Q: The target is a PemK-like, MazF-like toxin from Pseudovibrio sp. Tun.PSC04-5.I4: MRQGDLFQYRYLWAYQAKRGEEAGRKSRPCCLVIKVRDQLALFPCTTQEPEGRGRIYLEIPDLERKRANLDTRSFIVLDEFNIVRDGQLYDFESLRPQGQFSEQFLRKIARVLKDARAEKRQIQNTHRT

The starting design is a 78-residue minibinder: NNKLESAAITYMIIVRYAESEQEQIDALAGLFEEVKELMPGATDESKKEFVSEYSDEGLSIVKTSEELAERIRAIAAQ

The two are predicted to dock like this:
């Protein structure tokens, strides 16, 4: 697994976790943006533009979408992520990445997160067990 | 603490993809400032330990110079 890789992963949305759900309902493309110690940070992609005040996301540029093997106009959501321990990979459909974002796009993601921290915007995580 | 962990991971992302040493320093200093806000019940020593741990993690991610490492540790010790 490399940083920037996309996996088909059973992502658990924060609102689902708050309702007591313990597993994602379907697989979706998720980007491994960083590994910190034994923790993988997975950010979800979606084909529906996020709605609601305070949502943080980027539209994935066409070249990056093709690098990521995303068939349709897509967005990466940046105000939430799942944390997965590297010994607990149950929710991956495959450990083979479907594609990979470029370093340049990952730097753009980091800049959006930097601006979000500076503006004190809400970013949350969900631990997966 | 969910907010603290989200902040720490986010700052590690900023450090990992930073384009300069100054940007790395600024990100880690930012984490230190947010720790003060997000750990109101913790002792100053616990806050400094948390910041030091993530500063060491950030330094390991990017293979920084010893001079930069000393600057970052000095900021974390404040």
């Amino acid at each position: 697994m490399r940083q920037g890789d996309l996996f088909q992963y059973r992502y658990l949305w924060a609102y689902q976790a708050k309702r007591g759900e313990e597993a994602g309902r379907k697989s979706r493309p998720c980007c491994l943006v960083i590994k910190v110690r034994d923790q993988l940070a997975l950010f979800p992609c979606t084909t529906q533009e996020p709605e609601g005040r305070g949502r943080i996301y980027l539209e994935i540029p066409d070249l990056e979408r093709k690098r990521a093997n995303l068939d349709t106009r897509s967005f990466i959501v940046l105000d939430e992520f799942n944390i997965v321990r590297d010994g607990q990979l149950y929710d991956f459909e495959s450990l083979r990445p479907q594609g990979q974002f470029s370093e340049q796009f990952l730097r753009k993601i980091a800049r959006v997160l930097k601006d979000a921290r500076a503006e004190k915007r809400q970013i949350q995580n969900t631990h997966r067990t | 603490n969910n907010k603290l962990e989200s902040a720490a991971i986010t700052y590690m992302i900023i450090v990992r993809y930073a384009e300069s040493e100054q940007e790395q320093i600024d990100a880690l200093a930012g984490l230190f400032e947010e720790v003060k806000e997000l750990m109101p019940g913790a002792t100053d020593e616990s806050k400094k330990e948390f910041v030091s741990e993530y500063s060491d993690e950030g330094l390991s991610i990017v293979k920084t110079s010893e001079e930069l490492a000393e600057r970052i540790r000095a900021i974390a010790a404040q």

How does it sit?

A: Its first helix lays Ile9, Ile13 and Tyr17 along a largely hydrophobic surface that includes target Val33, Val36, Phe43, Phe81 and Leu113. Around this, binder Ser6 hydrogen-bonds to the target backbone, while Glu23 and Glu34 pair with target Lys114 and Arg117. All structures and outcomes here are computed predictions, untested by experiment. Each trial is compared with the parent sequence, the best design so far.

Q: Does the variant with Glu5→Thr, Ile13→Met and Glu34→Lys outperform the parent sequence?

A: No, it is predicted to underperform. Thr5 loses hydrogen bonds to target Gln39 and His127, Met13 loses target Phe43, and Lys34 puts a positive charge beside target Arg117. Any of these could contribute.

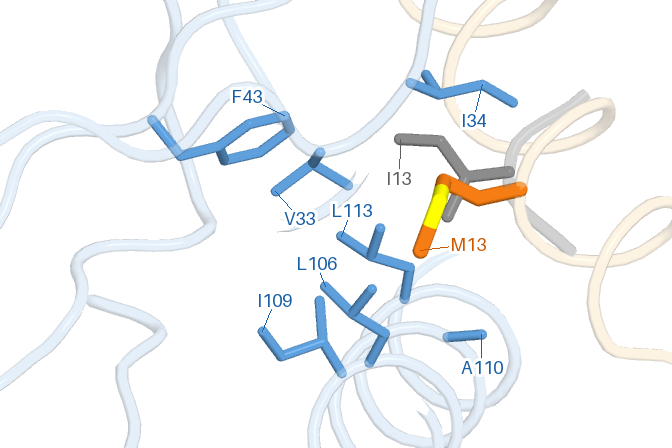
Ile13→Met near target Val33, Phe43 and Leu113, with the old side chain gray, the new one orange and target residues blue. Throughout, dashed lines are the polar contacts of just the one model drawn; a bond that most other predictions lack is treated as absent in the text.

Q: Does Glu23→Leu weaken or strengthen binding?

A: Neither; predicted binding is steady. Leucine only grazes target Lys114, suggesting that the salt bridge it replaces is dispensable.

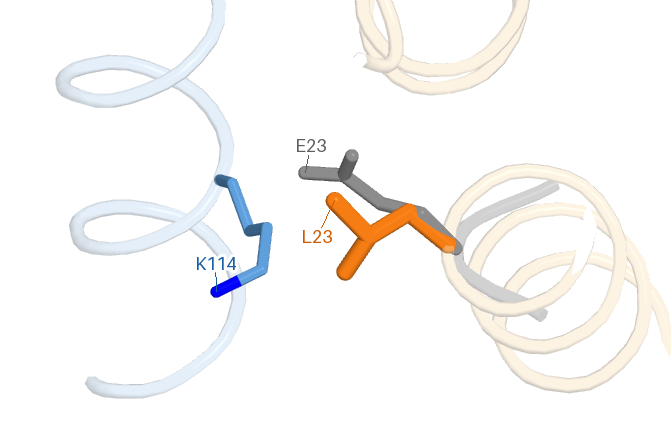
Glu23→Leu beside target Lys114.

Q: Is Arg16→Tyr likely to gain or lose affinity?

A: Predicted affinity holds. Tyrosine gives up the salt bridge to target Glu103 but still touches target Ile34 and adds Gln3, perhaps an even trade.

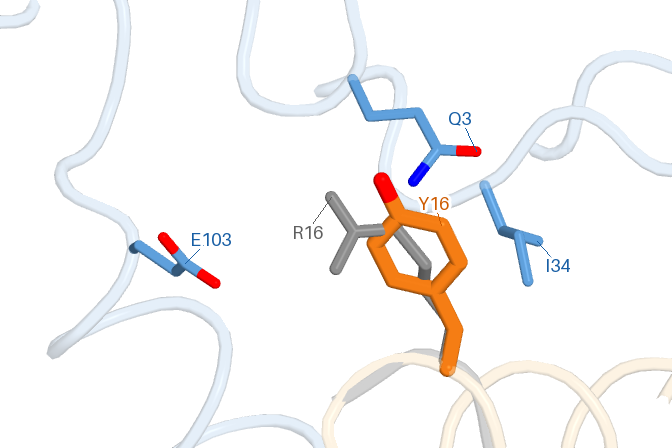
Arg16→Tyr with target Gln3, Ile34 and Glu103.

Q: Does the Ile14→Leu variant hold on more tightly?

A: Seemingly not; its modelled grip stays similar. Leucine meets target Ala110 as well as Lys114, while binder Glu23 loses its salt bridge.

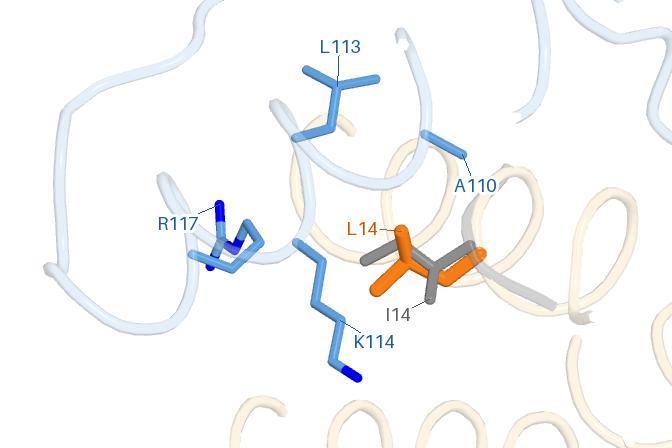
Ile14→Leu near target Ala110 and Lys114.

Q: Can you tell me whether Ser6→Ile improves affinity?

A: No, computed affinity is steady. Hydrogen bonds to target Ile123 and Asn125 give way to packing along that same stretch, which may compensate.

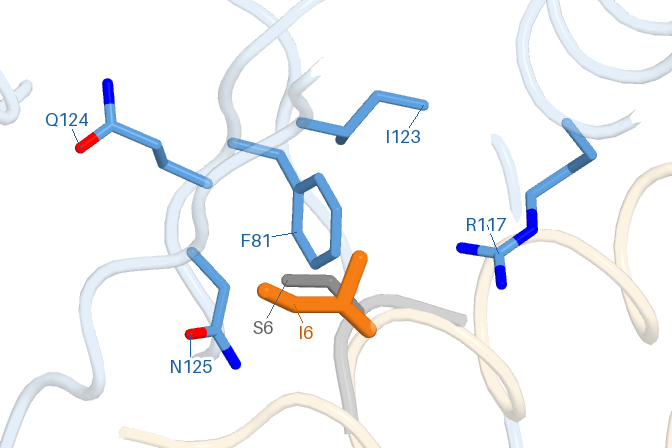
Ser6→Ile beside target Ile123, Gln124 and Asn125.

Q: Do Ala7→Gln, Tyr11→Glu and Glu57→Gln make it bind better?

A: No, it is predicted to bind worse. Gln7 now rests against target Arg117, Glu11 adds a salt bridge to it, and Gln57 keeps the contacts with target Val36 and Arg37. These contacts don't explain the decline.

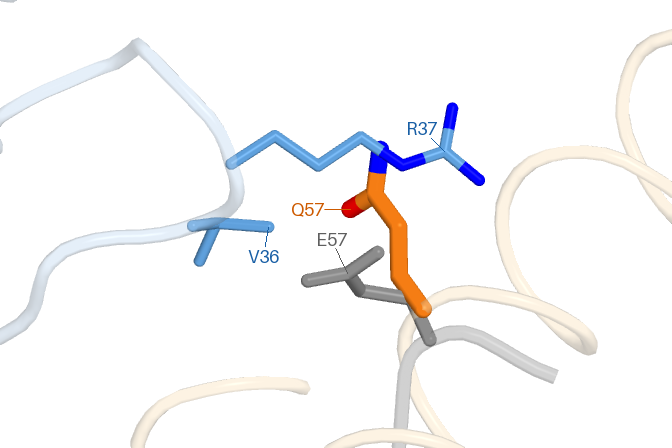
Glu57→Gln with target Val36 and Arg37.

Q: Is it correct that Ile14→Asn, Gly30→Asn and Arg73→Glu together outperform the parent sequence?

A: No, predicted performance is on par. Asn14 stays against target Lys114 and hydrogen-bonds to the backbone of target Ala110, possibly offsetting polar contacts lost by binder Ser6 and Glu23. Positions 30 and 73 have no lasting target contact before or after.

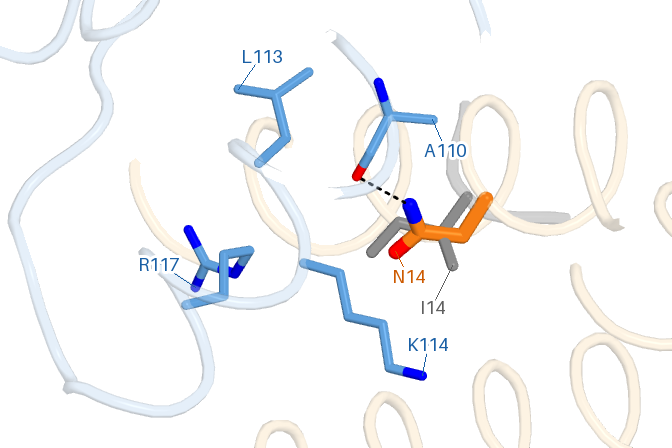
Ile14→Asn near target Ala110 and Lys114.

Q: Do Asn2→Leu, Ile13→Trp and Arg16→Tyr weaken or strengthen binding?

A: They greatly weaken predicted binding, and the binder can no longer be placed reliably. Tyr16 is tolerated alone, so suspicion falls on the others. Tryptophan may be too bulky for Ile13's pocket, but this trial doesn't isolate it.

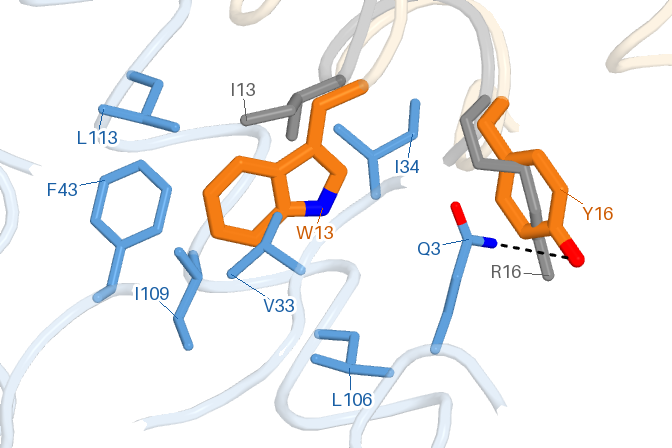
Ile13→Trp and Arg16→Tyr with target Gln3, Ile34, Phe43 and Leu113.

Q: Would you expect Ser52→Ala to gain or lose affinity?

A: It is predicted to gain, and this variant becomes the parent sequence. Neither residue keeps contact with the target, so the contacts offer no explanation. Alanine favors helices more than serine does and may steady the binder's third helix.

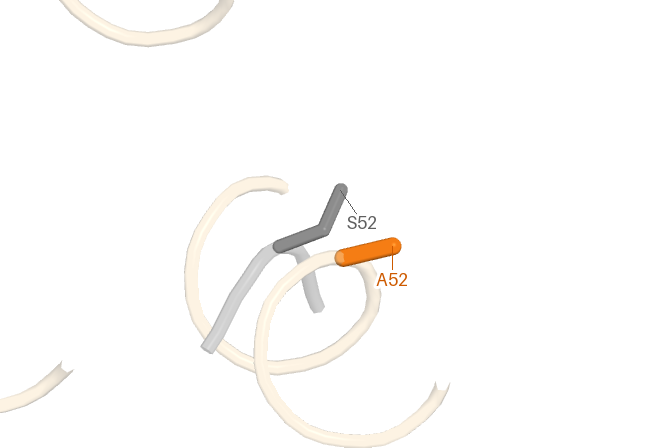
Ser52→Ala, with no target residue close enough to draw.

Q: Does Tyr17→Ile tighten the hold?

A: Seemingly not; the modelled grip loosens sharply. Isoleucine still meets target Leu106, Arg107 and Ala110, but loses Glu103 and Val33, including the hydrogen bond to Val33's backbone. Binder Arg16's salt bridge also goes. Tyrosine's reach and hydroxyl probably matter here.

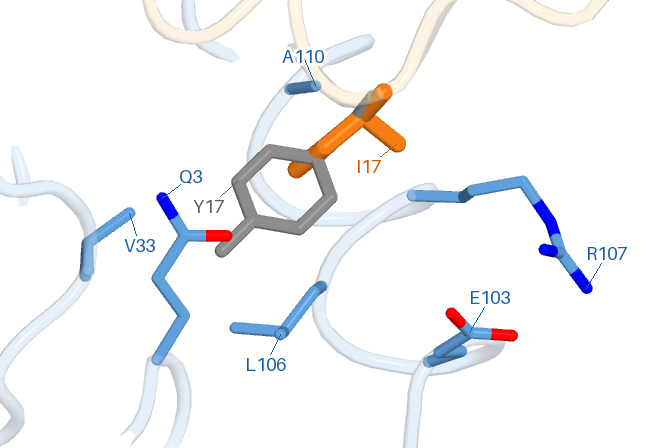
Tyr17→Ile among target Val33, Glu103, Leu106 and Arg107.

Q: Does Leu68→Ala improve affinity?

A: No, predicted affinity drops, despite added contacts elsewhere. Neither side chain engages the target from the fifth helix, so shrinking the leucine may loosen the binder's own packing.

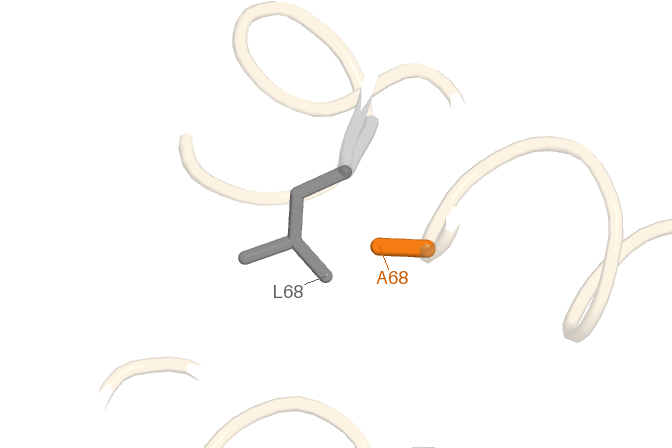
Leu68→Ala, with the old binder laid onto the new pose and no target residue near enough to draw.

Q: Does Glu53→Gln make it bind better?

A: No, computed binding stays about the same. This third-helix position has no stable target contact either way, and a new salt bridge between binder Glu19 and target Arg107 brings no evident benefit.

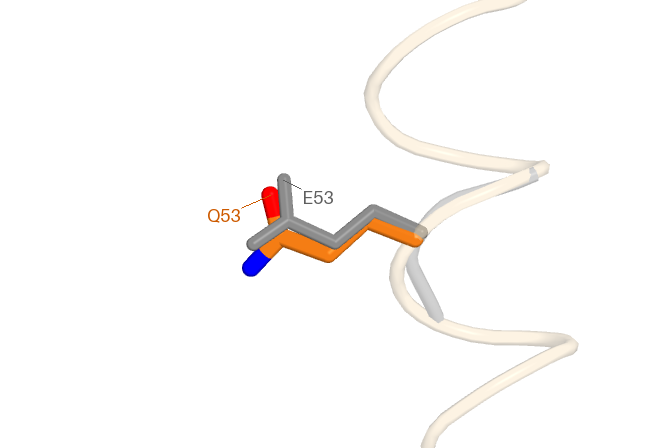
Glu53→Gln, with no target residue within drawing range.

Q: Does the variant with Ser6→Pro, Val35→Met and Ser46→Asp outperform the parent sequence?

A: Yes, it is predicted to, and all three mutations are carried forward. Pro6 trades serine's hydrogen bonds for packing against target Phe81, Ile123, Gln124 and Asn125, and proline is often tolerated near a helix's start. Binder Asn2 releases target Asn125, binder Glu5 bonds to it instead, and Ala52's backbone bonds to target Arg37. Positions 35 and 46 stay off the interface, but no single mutation can take the credit.

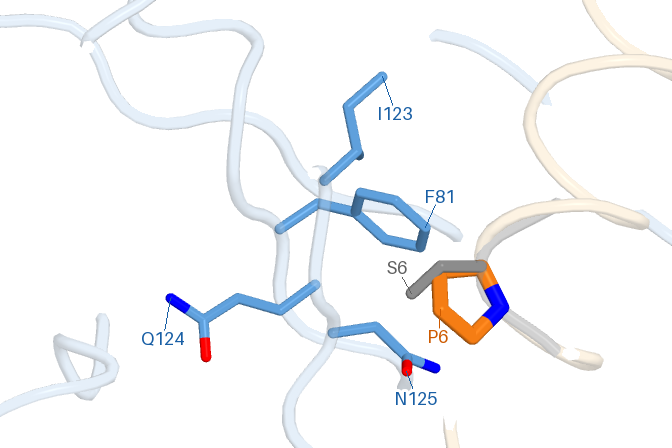
Ser6→Pro with target Phe81, Ile123, Gln124 and Asn125.

Q: Do Pro6→Ser, Ile14→Phe and Asp44→Leu weaken or strengthen binding?

A: They weaken predicted binding. Ser6 exchanges proline's packing for a hydrogen bond to target His127. Phe14 spreads beyond target Lys114 to Leu113 and Arg117, while binder Thr10 loses its contact with that leucine. Position 44 remains off the interface. Losing proline is a plausible cause, though not an isolated one.

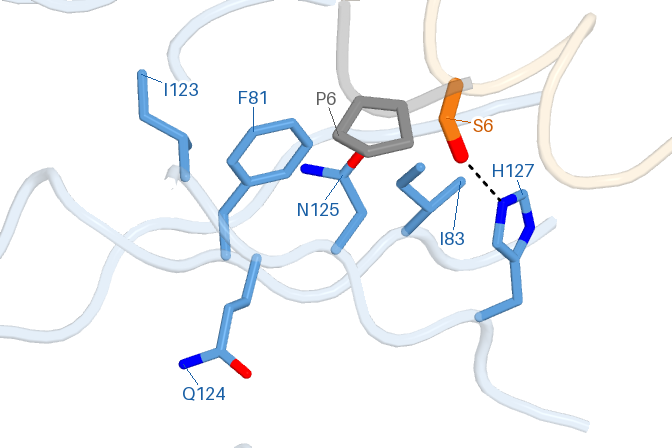
Pro6→Ser near target Phe81, Asn125 and His127.

Q: Is Tyr54→Ser likely to gain or lose affinity?

A: It is predicted to lose a great deal. Tyrosine reaches from the third helix to target Val36, and serine does not. Binder Pro6 and Ile9 also lose contacts, so the ring may brace the wider interface.

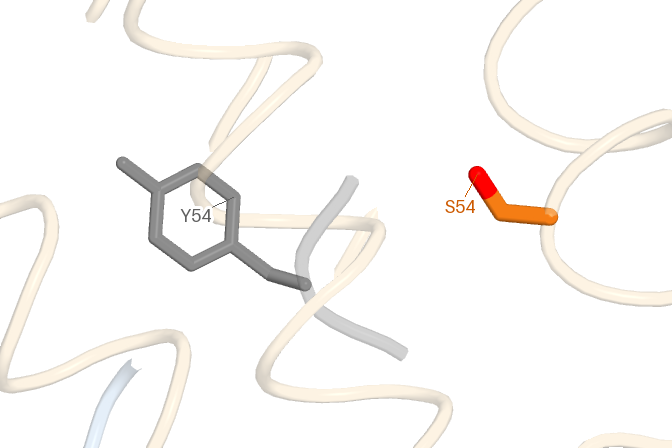
Tyr54→Ser, with the old binder laid onto the new pose and no target residue close enough to draw.

Q: Does the Glu19→Ser variant hold on more tightly?

A: Seemingly not; its modelled grip is far looser. This loop residue loses its contact with target Arg107, and the backbones of binder Ala52 and Glu53 release target Arg37. A long acidic side chain may suit the basic patch around Arg107 even without a steady salt bridge.

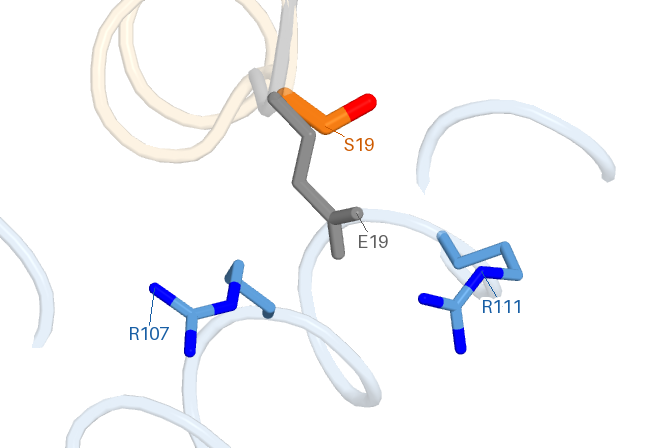
Glu19→Ser near target Arg107 and Arg111.

Q: Can you say whether Asp56→Glu improves affinity?

A: No, predicted affinity drops steeply. The charge is unchanged, yet this fourth-helix residue loses its salt bridge to target Arg37, and both backbone hydrogen bonds to that arginine go too. The extra methylene apparently spoils the geometry.

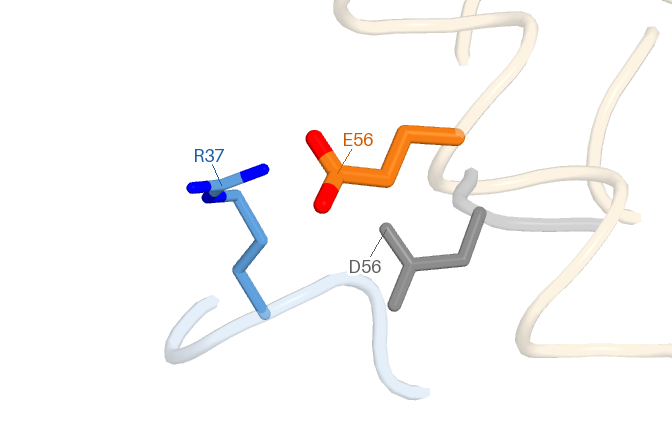
Asp56→Glu beside target Arg37.

Q: Do Ile14→Leu, Glu19→Lys and Asp56→Tyr make it bind better?

A: No, it is predicted to bind far worse. Leu14 again adds target Ala110, a neutral change in an earlier parent sequence. The likelier causes are Lys19, which brings positive charge near target Arg111, and Tyr56, which loses the salt bridge to target Arg37.

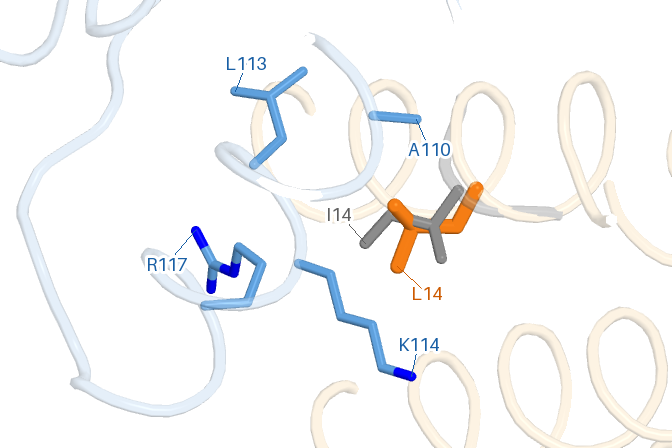
Ile14→Leu with target Ala110, Leu113, Lys114 and Arg117.

Q: Is it correct that Ile13→Leu outperforms the parent sequence?

A: No, it is predicted to underperform by a wide margin. Leucine keeps target Val33, Ile34 and Ala110 but loses Phe43 and Leu113, and binder Asp56 loses its salt bridge. The two side chains are the same size, so the pocket seems sensitive to branching.

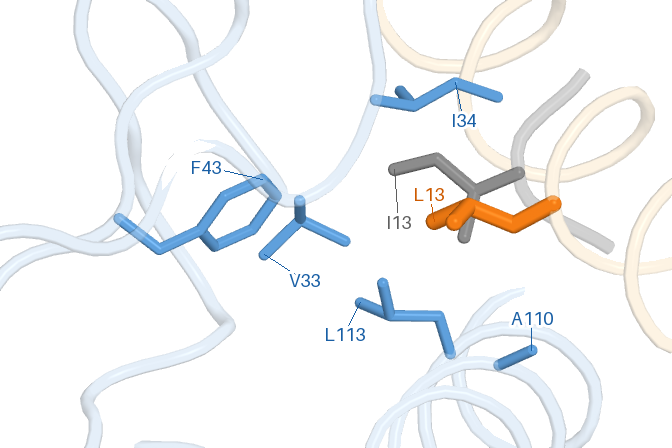
Ile13→Leu among target Val33, Ile34, Phe43, Ala110 and Leu113.

Q: Which design is best overall?

A: The one carrying Ser6→Pro, Val35→Met, Ser46→Asp and Ser52→Ala, predicted to be far better than the start and with a confidently modelled interface: NNKLEPAAITYMIIVRYAESEQEQIDALAGLFEEMKELMPGATDEDKKEFVAEYSDEGLSIVKTSEELAERIRAIAAQ

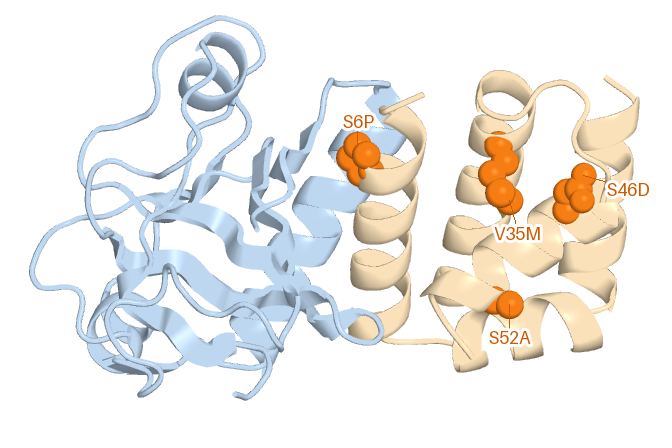
The final complex, with the target pale blue, the binder pale orange and side chains that differ from the start as orange spheres.

Q: What does this target want from a binder?

A: The predictions favor a helix fitted closely to its hydrophobic surface, with isoleucine at binder position 13, tyrosine at 17 for both packing and a hydrogen bond, and Ile9 alongside. Pro6 fits near the helix's start, though its benefit appears only in combination. Beyond that helix, they favor aromatic Tyr54 against target Val36, short acidic Asp56 at target Arg37, and Glu19 beside target Arg107. Binder Ala52 and Leu68 may help by supporting the fold, while positions 14, 16, 23 and 53 tolerate some change.

The predictions argue against reshaping binder Ile13, shrinking Tyr17, Glu19 or Tyr54, lengthening Asp56 and, less certainly, placing lysines near the target's arginines. Even a conservative mutation can be costly where the fit is close.